The starting design was a 63-residue helical minibinder, which laid its first and third helices against the ribosomal-processing cysteine protease Prp from Lapidilactobacillus.

Target sequence: MIQVVLHHEGDLTTPIDGYRIYGHANYAEKGQDIVCAAVSVLSVTITDELEAPIIESHSDNTLGVTQFKDCPENRVLINALEHGLRSIQRDYGGFIAVNDATGGW

Starting binder sequence: SSIVESIIRIAILALKLAGGGGGDPELKQEVKDMIEEAKEQVPDNEEIQEALDDLMKALDKLE

Structure prediction before any mutation:
Amino acid sequence: MIQVVLHHEGDLTTPIDGYRIYGHANYAEKGQDIVCAAVSVLSVTITDELEAPIIESHSDNTLGVTQFKDCPENRVLINALEHGLRSIQRDYGGFIAVNDATGGW
Amino acid sequence: SSIVESIIRIAILALKLAGGGGGDPELKQEVKDMIEEAKEQVPDNEEIQEALDDLMKALDKLE
Repeated sequence: MIQVVLHHEGDLTTPIDGYRIYGHANYAEKGQDIVCAAVSVLSVTITDELEAPIIESHSDNTLGVTQFKDCPENRVLINALEHGLRSIQRDYGGFIAVNDATGGW
Repeated sequence: SSIVESIIRIAILALKLAGGGGGDPELKQEVKDMIEEAKEQVPDNEEIQEALDDLMKALDKLE
């Protein structure tokens, strides 16, 4: 299962200020898993477009972003990422889990 | 940016094809064409290229 953690700067009503995405969907064979591929292309593209991101980790099956500039462009990108990931979870709930976090990482 | 919008649309449509059993060959070809167009927009981004290639391979396995 792909694990997504959307971190909020305060309570769950405050903006997302970081995210971690890790694991494997196990929907199909490695290299042919459309759930993994869709999550990867979405998350990598948005992360690359962020202004001033701090990348905690980036490997084969792990992406962590712990900080980015507080600006309108980044807020639009992060909102798109959240809505995209929650939409995938809605249809593929056995293969991706999206969770919200507050406080310490 | 237009690349982010293209990628979101590609990902969502590809997953709809997978969930629906892949029975619409016209939509499948349209999504594959969108992937090729997206790759042309980011020729120097190896990570996005690899993710799009993986998505293309997964689409080819539908059917």

Both helices followed a largely hydrophobic strip of the target running through Ile34, Ala37, Ala38, Val41 and Thr45. At one end, the binder's Leu15 sat against the target's Ile88 and Tyr92. At the other, the binder's Ser1 and Asn45 hydrogen-bonded to the target's Glu49 and Asp48, respectively. All structures and outcomes here came from computational prediction, and real binding may differ. Each variant was built on, and compared with, the best design so far, called the reference.

The first variant changed Ala18 to Tyr, and predicted binding was greatly diminished. Late in the binder's first helix, the alanine had rested on the target's Ile34. The tyrosine kept that contact and reached the target's Tyr27, but the binder's Ala14 and Leu59 both came away from Ile34. The ring may have been too bulky for the place where the two helices closed around that residue.

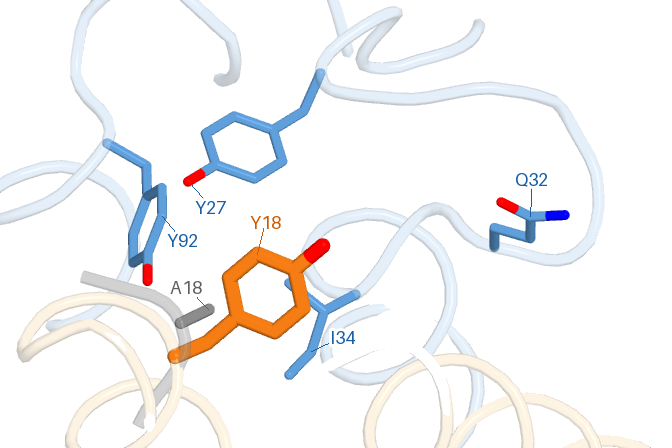
Ala18 to Tyr near the target's Tyr27, Gln32, Ile34 and Tyr92, with the old side chain gray, the new one orange and target residues blue. The close-ups each come from a single predicted structure, whose polar contacts are dashed; a bond that most other predictions lack is treated as absent in the text.

Changing Ala58 to Tyr was predicted to be a severe impairment. This third-helix alanine had lain against the target's Gln32 and Ile34. Tyrosine added Gly31, Asp33 and Ala37 and hydrogen-bonded to the Gly31 backbone, while the binder's Ala14 lost Ile34. The richer contacts did not explain the result, though accommodating a large ring beside this target loop may have disturbed the fit.

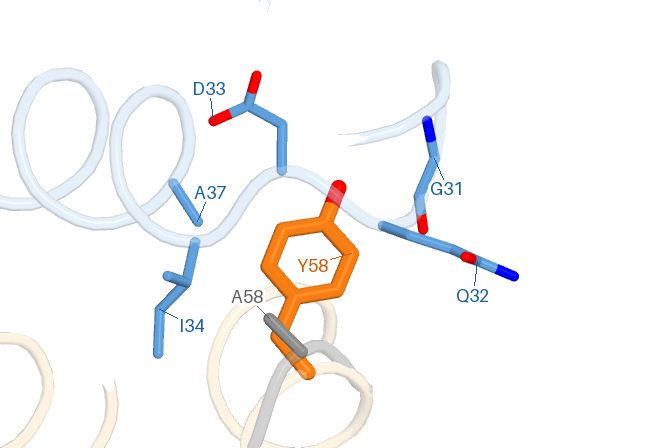
Ala58 to Tyr beside the target's Gly31, Gln32, Asp33, Ile34 and Ala37.

Relative to the reference, Leu52 to Ile made the modelled interaction much weaker. From the third helix, leucine had packed on the target's Val41, which isoleucine only grazed. The binder's Ile8 picked up the target's Leu42, and Ala14 again left Ile34. Isoleucine is just as hydrophobic but branches nearer the backbone, so shape was the likely problem.

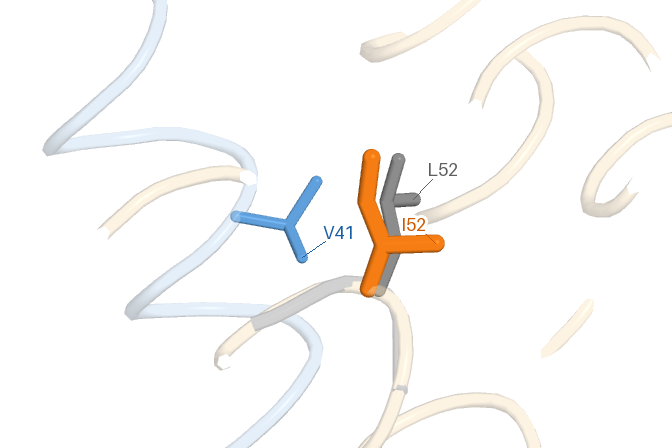
Leu52 to Ile and the target's Val41.

In the Ala51 to Gly variant, the predicted interaction was weakened. The alanine methyl had fitted against the target's Ser40 and Val41, whereas glycine hardly reached Val41, although the binder's Leu55 gained the target's Ala38. Glycine probably cost both a snug contact and some stability in the third helix.

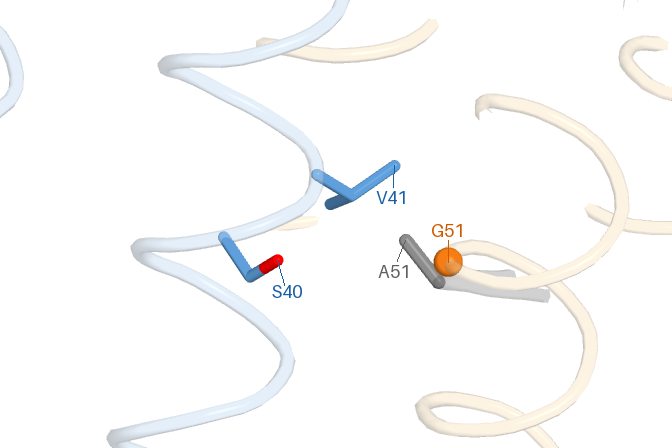
Ala51 to Gly opposite the target's Ser40 and Val41.

For the Leu52 to Ser variant, the expected strength of binding shrank sharply. The short, polar serine made only glancing contact with the target's Val41, and Ala14 of the binder lost Ile34. As with isoleucine, the side chain apparently failed to cover the valine as leucine had.

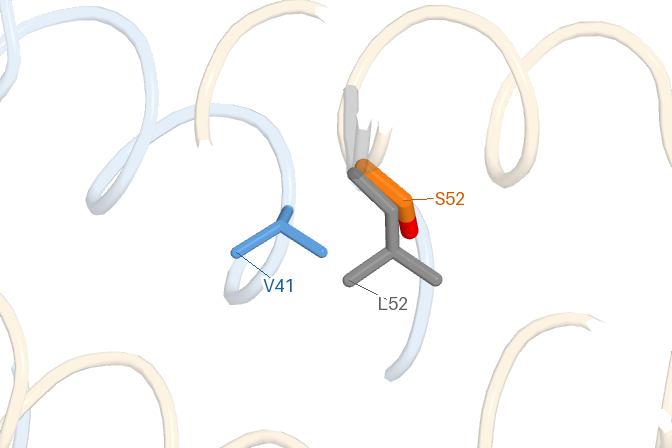
Leu52 to Ser facing the target's Val41.

With Ala11 to Val, computed binding went up. Both residues packed on the target's Ala38 from the middle of the first helix, so the gain came without a new partner. Valine's extra methyl groups plausibly filled the space over that small residue better. The binder's Ala14 lost Ile34 here too, suggesting that this loss alone had not caused the earlier declines. The Val11 design became the reference.

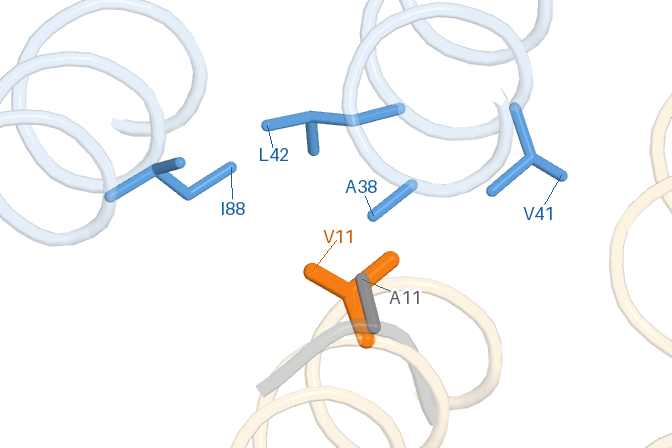
Ala11 to Val among the target's Ala38, Val41, Leu42 and Ile88.

The next variant changed Glu47 to Arg, and predicted binding was about the same. Early in the third helix, glutamate had touched the target's Val44 and His58 and hydrogen-bonded to the histidine. Arginine still lay against His58 but traded the rest for a salt bridge to the target's Asp48, apparently an even exchange. The reference stayed as it was.

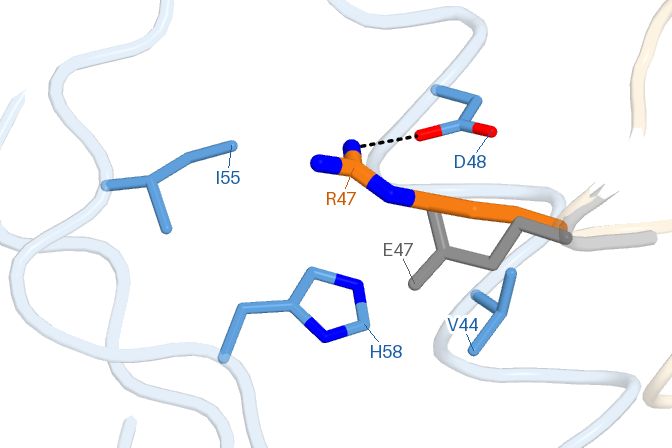
Glu47 to Arg with the target's Val44, Asp48, Ile55 and His58.

Changing Glu47 to Tyr was, by prediction, a wash. The ring packed on the target's His58 without glutamate's hydrogen bond or Val44 contact, and the binder's Glu50 came close to the like-charged Asp60 of the target. With acidic, basic and aromatic residues faring alike, position 47 looked permissive, and the glutamate was retained.

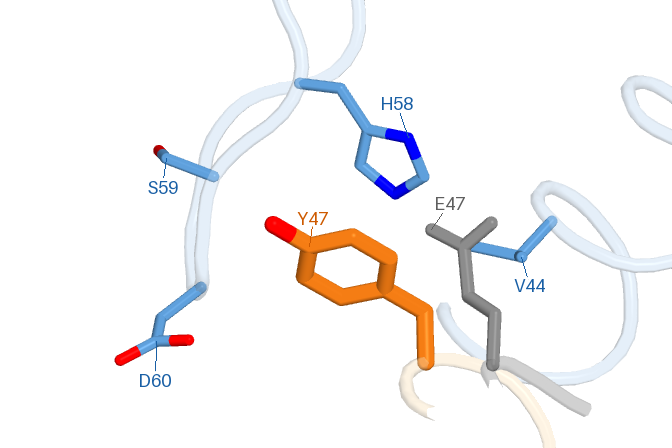
Glu47 to Tyr near the target's Val44, His58, Ser59 and Asp60.

Together, Leu15 to Trp and Leu55 to Phe made the modelled interaction far weaker than in the reference. Tryptophan kept the leucine's contacts with the target's Ile34, Ala38, Ile88 and Tyr92 and added Val35, but the backbone hydrogen bond to Tyr92 disappeared. In the third helix, phenylalanine spread from the target's Ile34 and Ala37 onto Ala38 and Val41. The binder's Ile8 gained the target's Ala80, but Ile3, Val11 and Ala18 lost their hold on Glu49, Ala38 and Ile34, respectively. The added bulk may have shifted the first helix, though neither change could be blamed individually.

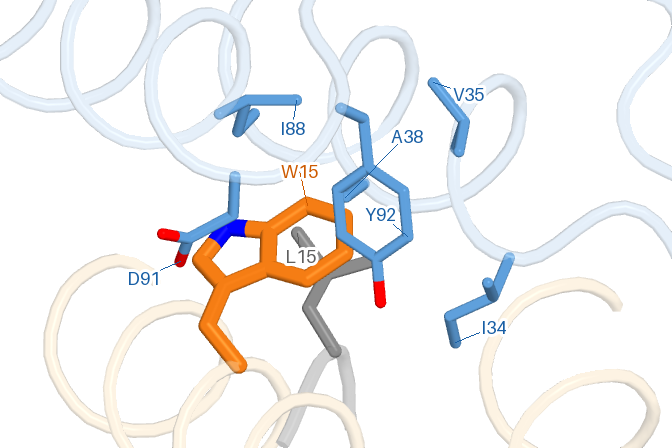
Leu15 to Trp among the target's Ile34, Val35, Ala38, Ile88, Asp91 and Tyr92.

In the Ile8 to Met variant, the predicted interaction was preserved. This first-helix isoleucine had only brushed the target's Leu42 and Ala80. The longer, flexible methionine settled on Ala80, but that contact seemed to add little, and the change was not kept.

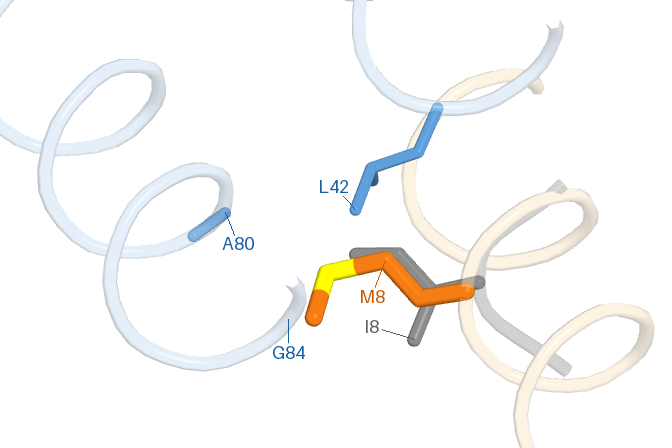
Ile8 to Met near the target's Leu42, Ala80 and Gly84.

For the variant combining Asn45 to Arg with Leu52 to Pro, the expected strength of binding fell. In the loop before the third helix, arginine turned a hydrogen bond to the target's Asp48 into a salt bridge. Proline still packed on the target's Val41, now joined by the binder's Val11 and Leu55. However, the binder's Glu47 lost its hydrogen bond to His58, Ile48 left Thr45, and Val4 left Glu49. Proline cannot donate a backbone hydrogen bond and may have distorted the helix, but this variant alone could not separate the two changes.

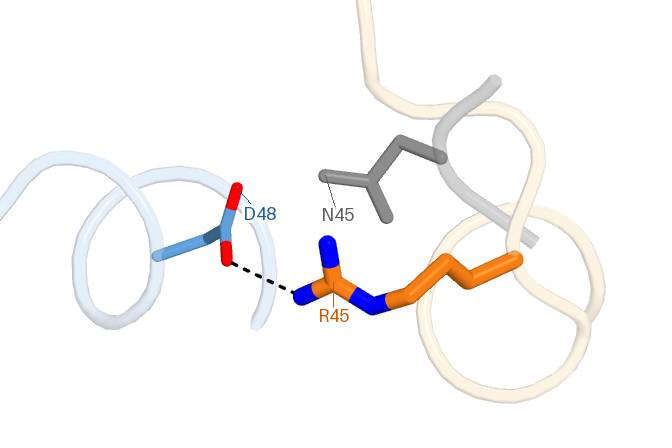
Asn45 to Arg beside the target's Asp48.

With Ile7 to Leu and Asp54 to Glu, computed binding went down. In the first helix, leucine met the target's Val41 and Thr45 just as isoleucine had. In the third, aspartate had skimmed the target's Ala37, and glutamate skimmed both Ala37 and Gly31. The binder's Val11 gained Val41, while Ile3 lost Glu49. These small shifts did not explain the decline or show which change caused it.

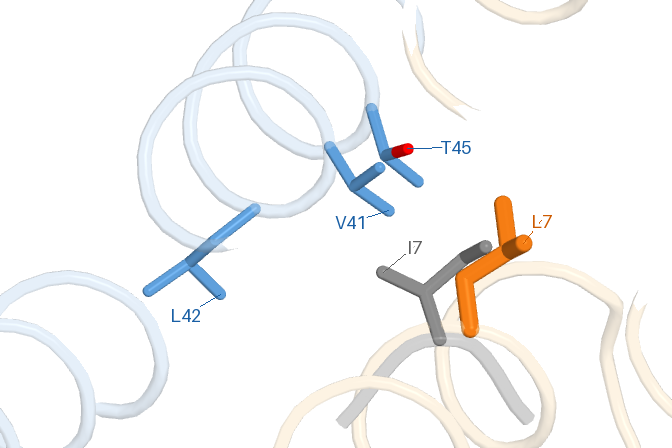
Ile7 to Leu against the target's Val41, Leu42 and Thr45.

The next variant changed Asn45 to Arg alone, and predicted binding was enhanced. Where asparagine had hydrogen-bonded to the target's Asp48, arginine formed salt bridges with both Asp48 and Glu49. A long, positively charged side chain appeared well suited to this acidic patch. The result also pointed to Pro52 as the liability in the earlier pairing. The design carrying Val11 and Arg45 became the reference.

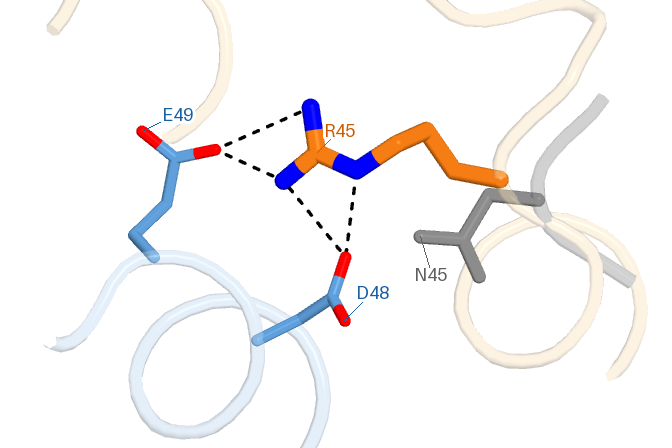
Asn45 to Arg with the target's Asp48 and Glu49.

Changing Ala58 to Val had no clear effect on predicted binding. Valine kept the target's Gln32 and Ile34 and added Asp33. Elsewhere in the binder, Leu55 moved from Ile34 to Val41, Leu15 lost Val35, and Gly19 lost its backbone hydrogen bond to Tyr92. The site seemed to tolerate modest growth, though not a tyrosine, and the alanine stayed.

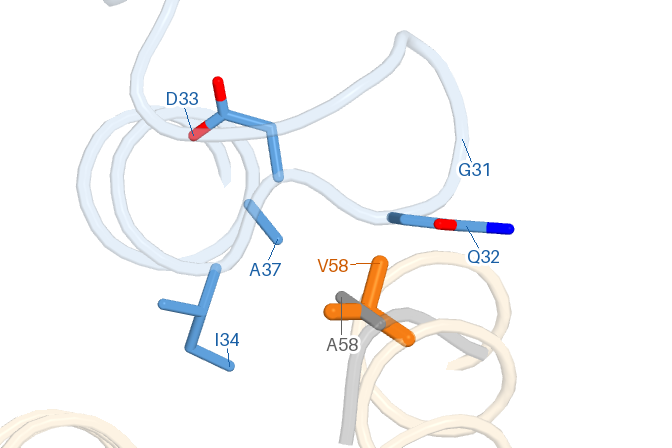
Ala58 to Val beside the target's Gly31, Gln32, Asp33, Ile34 and Ala37.

Relative to the reference, Ala51 to Pro with Leu55 to Phe made the modelled interaction weaker. Proline extended the alanine's Val41 contact to the target's Ala37 and Ser40, and phenylalanine added Ala38 to Ile34 and Ala37. The binder's Asp54 reached Gly31, and Lys61 hydrogen-bonded to Gln32. Against that, Arg45 lost its salt bridge to Glu49, Gly19 its hydrogen bond to Tyr92, and Leu15 its contact with Val35. A distorted third helix or crowding by the ring could each have been responsible, since neither change was tested alone.

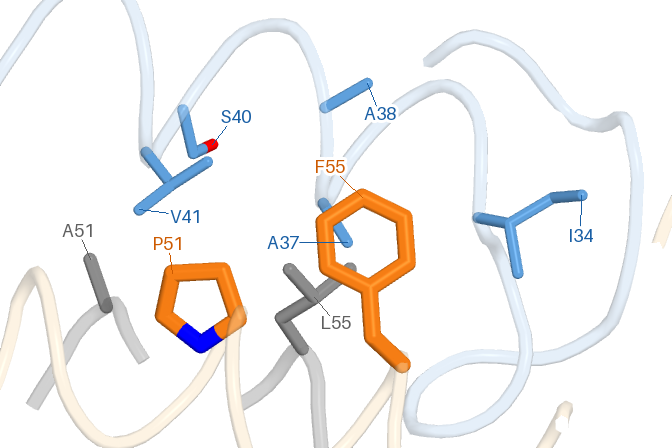
Leu55 to Phe and Ala51 to Pro along the target's Ile34, Ala37, Ala38, Ser40 and Val41.

In the variant pairing Ile7 to Val with Leu59 to Val, the predicted interaction was strengthened. Val7 kept the isoleucine's contacts with the target's Val41 and Thr45. Val59, late in the third helix, was as marginal against the target's Ile34 as leucine had been, and the binder's Leu55 lost Ile34. Smaller side chains may have let the helices seat better, but the contacts gave no clear explanation, and the credit could not be divided. Both changes were kept.

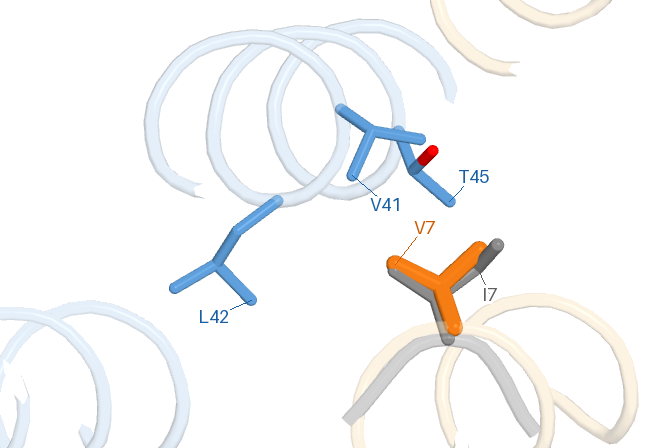
Ile7 to Val against the target's Val41, Leu42 and Thr45.

That variant was the best overall, carrying Ile7 to Val, Ala11 to Val, Asn45 to Arg and Leu59 to Val. Its interface was modelled with confidence, and it was predicted to bind far better than the starting design.

Final binder sequence: SSIVESVIRIVILALKLAGGGGGDPELKQEVKDMIEEAKEQVPDREEIQEALDDLMKAVDKLE

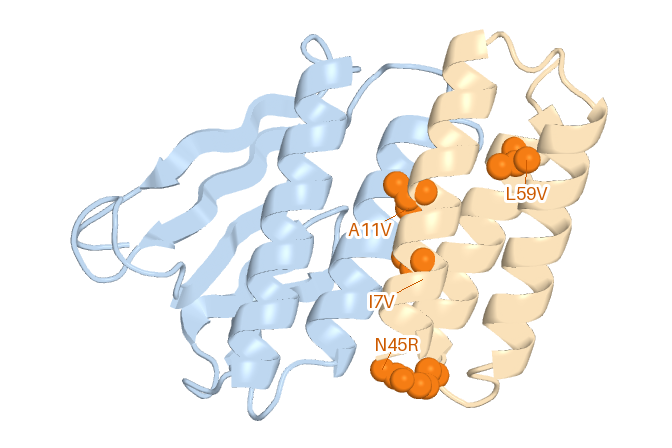
The whole final complex, with the target pale blue, the binder pale orange and the side chains that differ from the start as orange spheres.

Overall, the predictions favored compact hydrophobic side chains along the target's strip from Ile34 to Thr45. On the binder, that meant valine at 11 over Ala38, alanine at 51 and leucine at 52 against Val41, and small residues at 18 and 58 around Ile34. Valines at 7 and 59 were favored as a pair, and the best design retained Leu15 against Ile88 and Tyr92 and Leu55 on Ala37. At the acidic end, the models preferred arginine at 45, bridging the target's Asp48 and Glu49, while positions 8 and 47 accepted the alternatives tried. They argued against tyrosine at 18 or 58, glycine at 51, any of the replacements tried for Leu52, and the combinations that put proline in the third helix or phenylalanine at 55. Above all, they favored a close fit, since bulky side chains often touched more of the target while lowering predicted binding.